# Mutating a minibinder against an HTH marR-type domain-containing protein

The target is a bacterial HTH marR-type domain-containing protein.

Target sequence: MYFWDKHKTITSYYELLSGEVCDRYGLTQMEYDILMFLHNNPQHNTAAEIVKVRKSTKSHVSTSLKKLKKLENKGLVERIQSEDNKKHIEIVLLDKAELIVEAGINAQKRFAQNVLRGLTEEEKHMCINVFDKICNNAEECLREYRENSDER

Starting binder sequence: MFSSSSSAVAFFFFVFFFLLLLLDDGDPDEDSLFEMIRHFNHFSAIIQEIIDSDDDDDDDGERVKREIRRFLRFVARRLRRKLEKEAEEL

Backbone model:
Amino acid sequence: MYFWDKHKTITSYYELLSGEVCDRYGLTQMEYDILMFLHNNPQHNTAAEIVKVRKSTKSHVSTSLKKLKKLENKGLVERIQSEDNKKHIEIVLLDKAELIVEAGINAQKRFAQNVLRGLTEEEKHMCINVFDKICNNAEECLREYRENSDER
Amino acid sequence: MFSSSSSAVAFFFFVFFFLLLLLDDGDPDEDSLFEMIRHFNHFSAIIQEIIDSDDDDDDDGERVKREIRRFLRFVARRLRRKLEKEAEEL
């Protein structure tokens, strides 16, 4: 399908730009992807007291765990016990990651700006308005369903 | 001003639909989680740039942008929790 081919092109350009950051700081693409995801999407304000959890993993080896462990070993992230639920852990970025993240933010910004070149203001408004229309239609459909279920 | 907006609309729907697929409640293996994170990084960067660079000062437009940002945070929160669950199973 044409859209699937476009998706691969977009992904390739993103990783071309992030590859420059990966090469500079000795990261794999997966390590970079995890690091930027954690920075750009903070789960919780860390004003609460942090309880550190450290343990060696031995019983189950997954690709996710290997990459996260490599980031920990590089001093870029650490696992901490959640203050809200002590059975849960959070993954937080360490100060050493700050320069890497800054370069990654610049790479992500360049990516987005370049793939959006030539997009008119009318086209941007259309994207936003289409989202709103879909949401409004879904709300209307739910309201109609509830009214019909009441058989009034 | 002339606008050929149908391909932009289709692209936005593709990205939006793809993000919805990331909310699948199945337990993907570890490689699938990384693919979801990778795709989220790519497409959220595009969506955020569209809404951040839009010059519309209409109150209705700003409300929609806030809802889109809230949706992206919701998707990210679910992906982050899945990643943290993997780290708990060590």

Every structure and outcome described here comes from computational prediction, and none has been measured in a binding experiment.

## 1. N41L/R80I

The first mutant, N41L/R80I, scores far below the starting binder, which remains the parent for further mutations. In the parent, N41 on helix 2 hydrogen-bonds to the backbone of target D33. Binder R80 on helix 3 lies against target F37, L38 and Q43 and bonds to the target backbone at L38, N41 and I91. Hydrocarbon side chains cannot form these bonds, which may be why the mutant has no reliable placement on the target. Either mutation could be responsible.

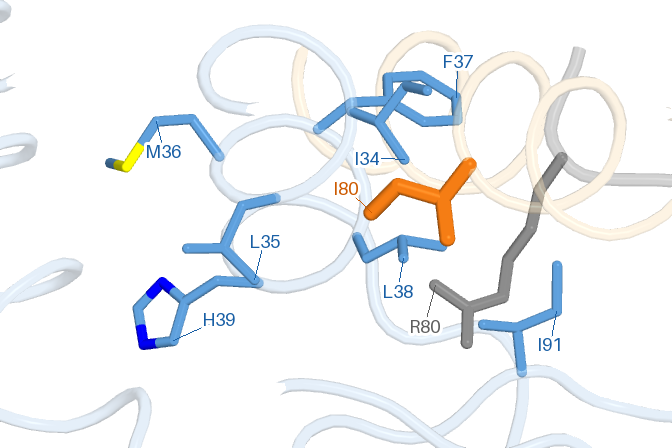
R80I is overlaid on the parent's pose near target F37, L38 and I91, with the old side chain gray, the new one orange and target residues blue. Throughout, dashed lines are the polar contacts of just the one model drawn; the description keeps to bonds found in a majority of the models.

## 2. I68V/L72M

I68V/L72M, in helix 3, is predicted to be harmless but brings no gain, so the parent stays. Binder position 68 still touches target F131 as the smaller valine, while neither leucine nor methionine at 72 keeps a steady contact. Hydrogen bonds from binder E30 and D31 to target H60 and T63 disappear, suggesting that they are dispensable.

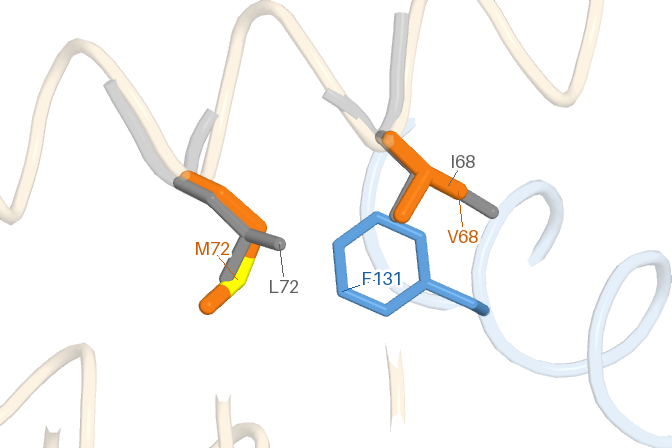
I68V and L72M are shown with target F131.

## 3. F12L/I51N

F12L/I51N scores below the parent and is discarded. Binder F12 on helix 1 spans target C127 and F131, whereas leucine reaches only C127. On helix 2, I51 rests against target I128, which asparagine merely grazes. Both mutations reduce nonpolar contact with the same target helix, a plausible cause of the decline.

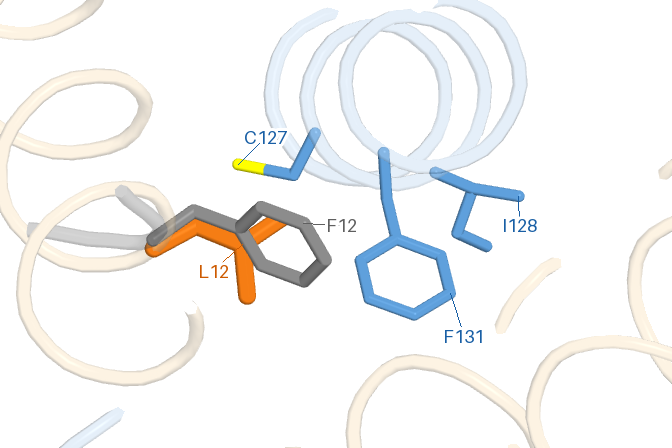
F12L is shown beside target C127, I128 and F131.

## 4. F43N/K65E

Together, F43N/K65E are predicted to be very harmful. The parent sets F43 of helix 2 against target H7, and K65 of helix 3 against target I128. The mutant cannot be positioned with confidence, so its contacts are unknown. The lost aromatic ring, the reversed charge or both may be to blame.

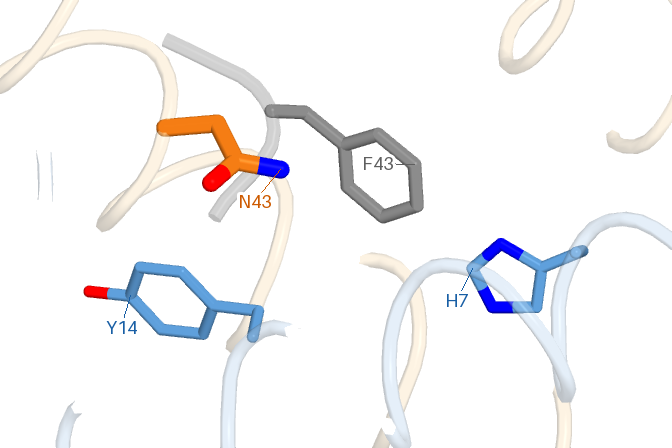
F43N is shown with target H7 and Y14.

## 5. R81L/A87M

With R81L/A87M in helix 3, the binder scores about level with the parent, which is retained. Binder R81 contacts target H88, while leucine instead meets target N45, I50 and V53. Methionine at 87 keeps alanine's packing and backbone hydrogen bond with target R79 and also reaches target L68 and I91. Extra nonpolar contact does not necessarily improve a design.

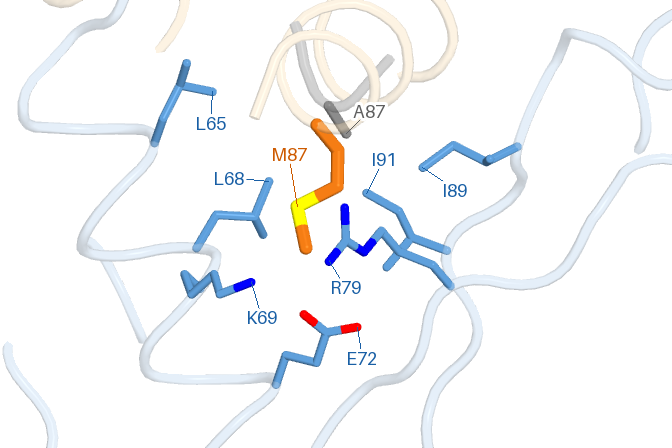
A87M is shown among target residues including L68, R79 and I91.

## 6. A8I/F40T

A8I/F40T scores far below the parent. Binder A8 on helix 1 sits against target E123, and F40 on helix 2 against target F37. No dependable complex emerges for the mutant. Isoleucine may crowd a site suited to alanine, or threonine may be a poor substitute for ring-to-ring packing, but the pair does not distinguish these explanations.

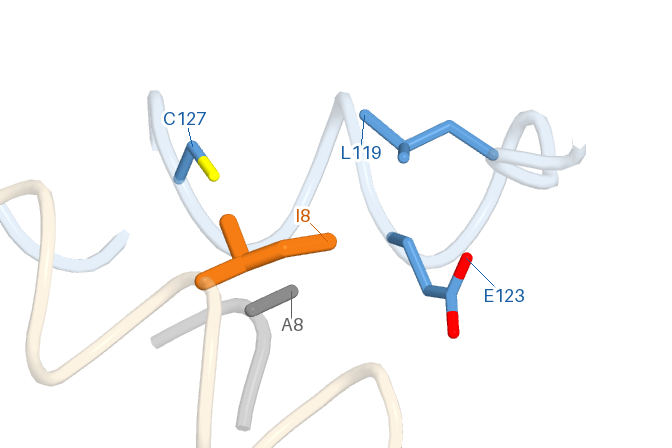
A8I is shown near target L119, E123 and C127.

## 7. F43K/D56P

The prediction for F43K/D56P is strongly harmful. In the parent, F43 touches target H7 and the loop residue D56 touches target H125; how the mutant would sit is uncertain. As in mutant 4, a large decline accompanies a polar replacement of F43, hinting that its ring supports the interface or the binder's fold. Proline could also distort the loop.

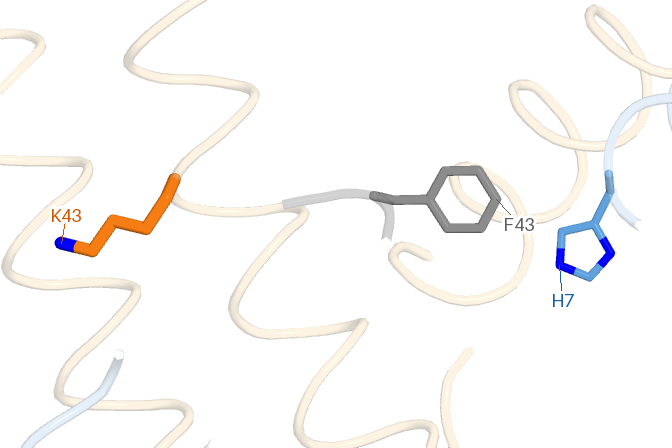
F43K is overlaid on the parent's pose beside target H7.

## 8. R38Y/N41H

R38Y/N41H, in helix 2, scores far below the parent. Binder R38 forms a salt bridge with target E15 and leans on target D33, whose backbone also bonds to binder N41. The mutant's contacts cannot be read reliably. Bulky rings may fit this polar site poorly, and the shared loss of N41 in mutant 1 casts suspicion on that position.

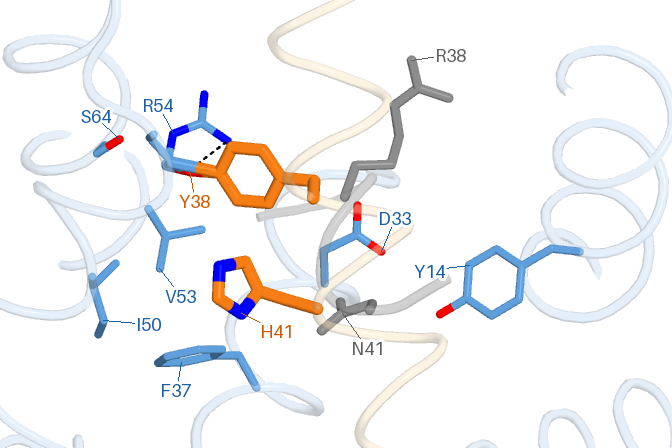
R38Y and N41H are shown with target residues including Y14, D33 and F37.

## 9. I50V/E86D

I50V/E86D is predicted to be neutral and is not carried forward. On helix 2, valine preserves the contacts of I50 with target L116 and K124. On helix 3, E86 only brushes target S62 and L65, while aspartate hydrogen-bonds to target S64. Each mutation shortens a side chain without changing its character, which probably explains the tolerance.

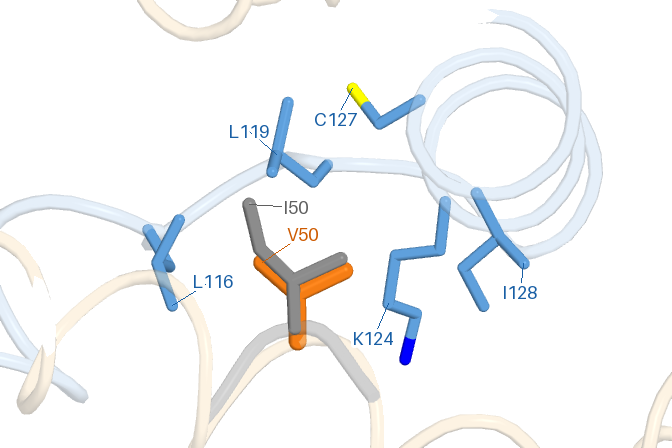
I50V is shown among target L116, L119, K124, C127 and I128.

## 10. N41S/E49D

The mutant N41S/E49D scores far below the parent. Binder E49 on helix 2 pairs with target K109 and lies along target A112 and L116, while binder N41 bonds to the backbone of target D33. The shorter replacements may fall short of these partners, though there is no trustworthy complex to inspect. Leucine, histidine and serine at 41 all accompany large declines, but always alongside a second mutation.

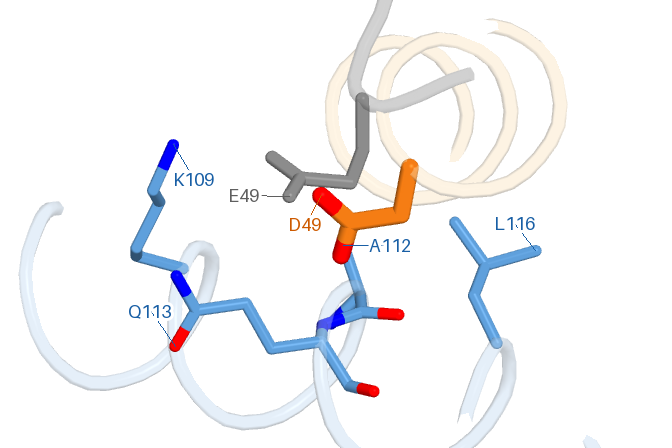
E49D is overlaid on the parent's pose near target K109, A112, Q113 and L116.

## 11. S6A/E67R

S6A/E67R scores above the parent and replaces it. Binder position 6 has no lasting target contact as either residue. E67 on helix 3 has none either, but arginine forms salt bridges with target D132 and E139, hydrogen-bonds to N136 and lies across F131 and C135. Its positive tip suits the acidic residues, and its long stem can cover their nonpolar neighbours. E67R is thus the likelier source of the gain, although it is not tested alone.

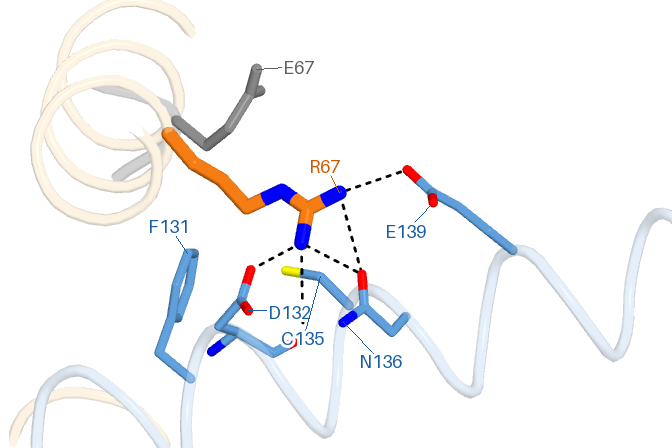
E67R is shown with target F131, D132, C135, N136 and E139.

## 12. H42M/D54I

Adding H42M/D54I is predicted to be helpful, and this mutant becomes the parent. On helix 2, methionine gives up the hydrogen bond from H42 to target T11 but still packs against target T11 and Y14, and now reaches F111. In the loop, D54 bonds to target H125 and touches I128, yet places its negative charge near target E121. Isoleucine removes that charge and nestles against target K124, H125 and I128. Better nonpolar packing and relief of repulsion may both contribute.

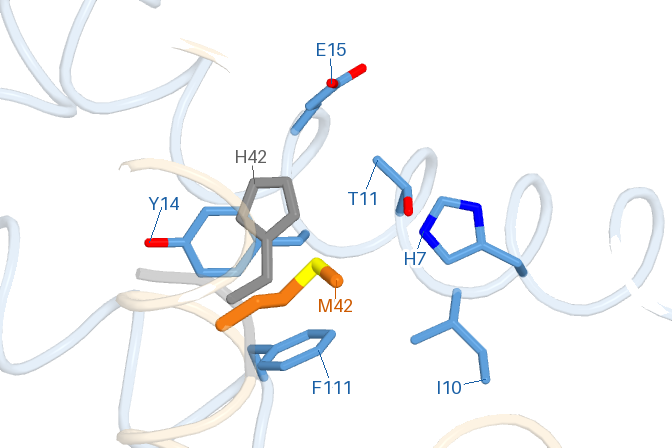
H42M is shown among target residues including T11, Y14 and F111.

## 13. F13I/D31E/L90D

The triple mutant F13I/D31E/L90D scores above the parent and is carried forward. F13 has no stable target contact in that parent, whereas isoleucine meets target V130. Along the same helix, binder S5 gains a hydrogen bond to target E123, and V9 gains contact with target M126. Binder D31 only skims target M30, as L90 does target V61 and S62, and neither replacement holds a contact. Better seating of helix 1 could explain the gain, but the individual effects are unresolved.

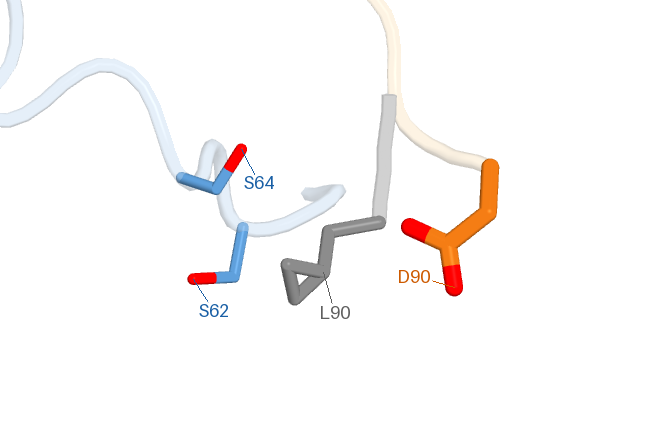
L90D is shown with target S62 and S64.

## 14. V9F/V15Q

V9F/V15Q, in helix 1, is predicted to be harmful and is dropped. Binder V9 rests on target M126, but phenylalanine contacts C127 instead. Glutamine at 15 just reaches target W4, where valine has no steady partner. Binder S5 and A10 also lose their contacts with target E123 and F3, respectively, suggesting that the larger ring shifts the helix.

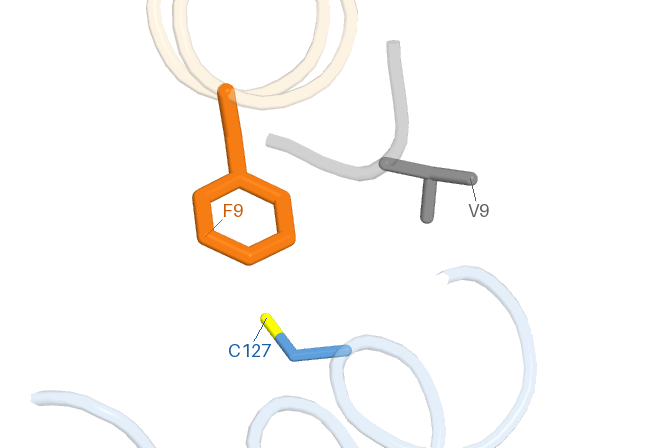
V9F is shown beside target C127, with the parent overlaid on the mutant's pose.

## 15. R38V/E86S/E89R

R38V/E86S/E89R scores much the same as the parent, which stays in place. Valine forfeits the salt bridges from R38 to target E15 and D33 while still touching Y14 and D33. Serine at 86 has less contact with target L65 than glutamate, and position 89 remains at the fringe of target S62 to S64. The salt bridges appear dispensable in this setting, so the decline of mutant 8 more likely reflects tyrosine's bulk or the loss of binder N41.

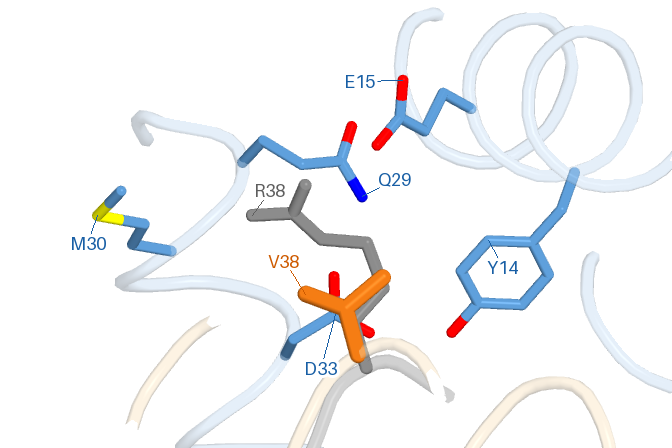
R38V is shown with target Y14, E15, Q29, M30 and D33.

## 16. V64S/E86I

With V64S/E86I in helix 3, the mutant scores below the parent and is set aside. Binder V64 contacts target I128 and D132; serine gains a hydrogen bond to D132 but loses I128. Isoleucine at 86 touches target S64 in place of L65, and some helix 1 contacts lapse. The new bond may not repay the lost nonpolar packing, though E86I could share the blame.

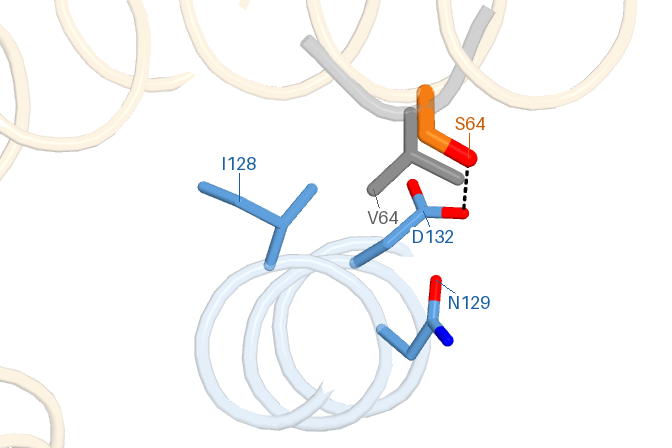
V64S is shown near target I128, N129 and D132.

## 17. S44R/G61I

The pair S44R/G61I is predicted to be harmful, leaving the parent unchanged. Neither S44 on helix 2 nor G61 on helix 3 consistently touches the target, whereas arginine reaches target N40 and isoleucine target H125. Meanwhile, binder S5, V9 and F11 lose packing against target E123, M126 and F3, respectively. The added bulk may unsettle helix 1 from a distance, but the local contacts alone do not explain the decline.

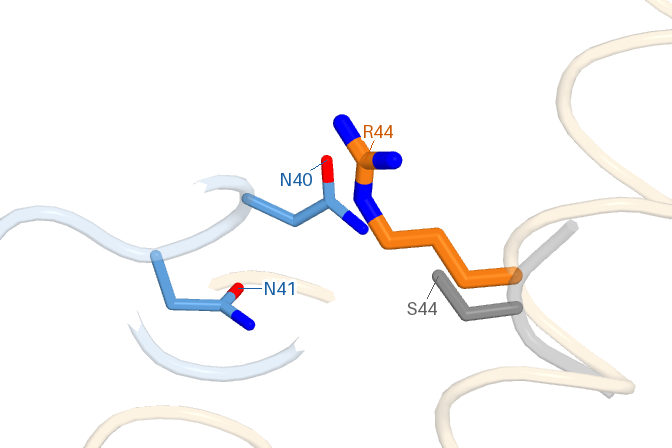
S44R is shown beside target N40 and N41.

## 18. V9F/P28V

V9F/P28V scores below the parent and is not kept. Phenylalanine again trades target M126 for C127, and binder S5 again parts from target E123. Loop position 28 has no persistent target contact before or after. Since mutant 14 shows the same pattern with a different companion mutation, V9F is the probable cause.

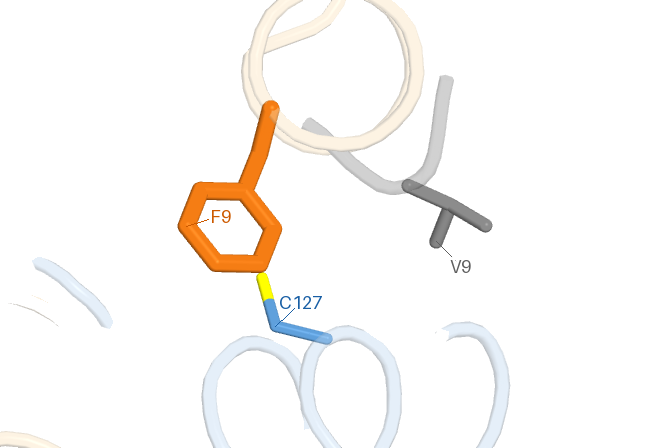
V9F and target C127 are shown with the parent superimposed on the mutant's pose.

## The final design and what the target favors

The best design is mutant 13, which carries S6A/F13I/D31E/H42M/D54I/E67R/L90D. It scores far above the starting binder, and its interface is predicted with confidence.

Final binder sequence: MFSSSASAVAFFIFVFFFLLLLLDDGDPDEESLFEMIRHFNMFSAIIQEIIDSIDDDDDDGERVKRRIRRFLRFVARRLRRKLEKEAEED

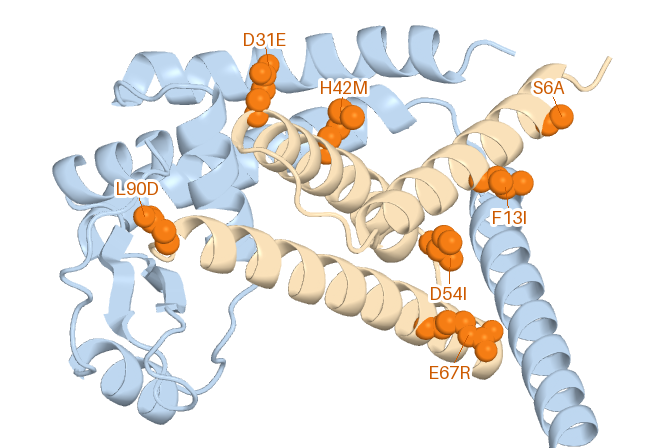
The final complex is shown with the target pale blue, the binder pale orange and the side chains that differ from the start as orange spheres.

The predictions favor nonpolar coverage of the target helix running from E123 to E139, with complementary charge at its acidic end. Binder V9, F12 and I13 meet target M126, C127 and V130, while binder I54, V64 and I68 gather around target I128. Arginine at binder position 67 suits target D132 and E139, and an uncharged residue at 54 avoids repelling target E121. Methionine at 42 suits the neighbouring patch of target I10, T11, Y14 and F111. Because the mutations come in groups, each of these preferences is an inference.

Around target D33, F37 and I91, the predictions favor keeping binder N41 and R80, which hydrogen-bond to the target backbone, and the aromatic F40. Binder F43 also seems worth preserving, although it has no steady target contact in the final model, and caution is due for the small A8 and the long, acidic E49. There appears to be more freedom at binder positions 72, 81, 87 and 89, and valine is tolerated at 38, 50 and 68.

The predictions argue against a large ring at binder position 9, polar replacements for hydrophobic residues at 40, 43, 51 and 64, and added bulk at 44 and 61 together. They favor new contacts that match the target's local chemistry while leaving helix 1 seated and the hydrogen bonds from binder N41 and R80 in place.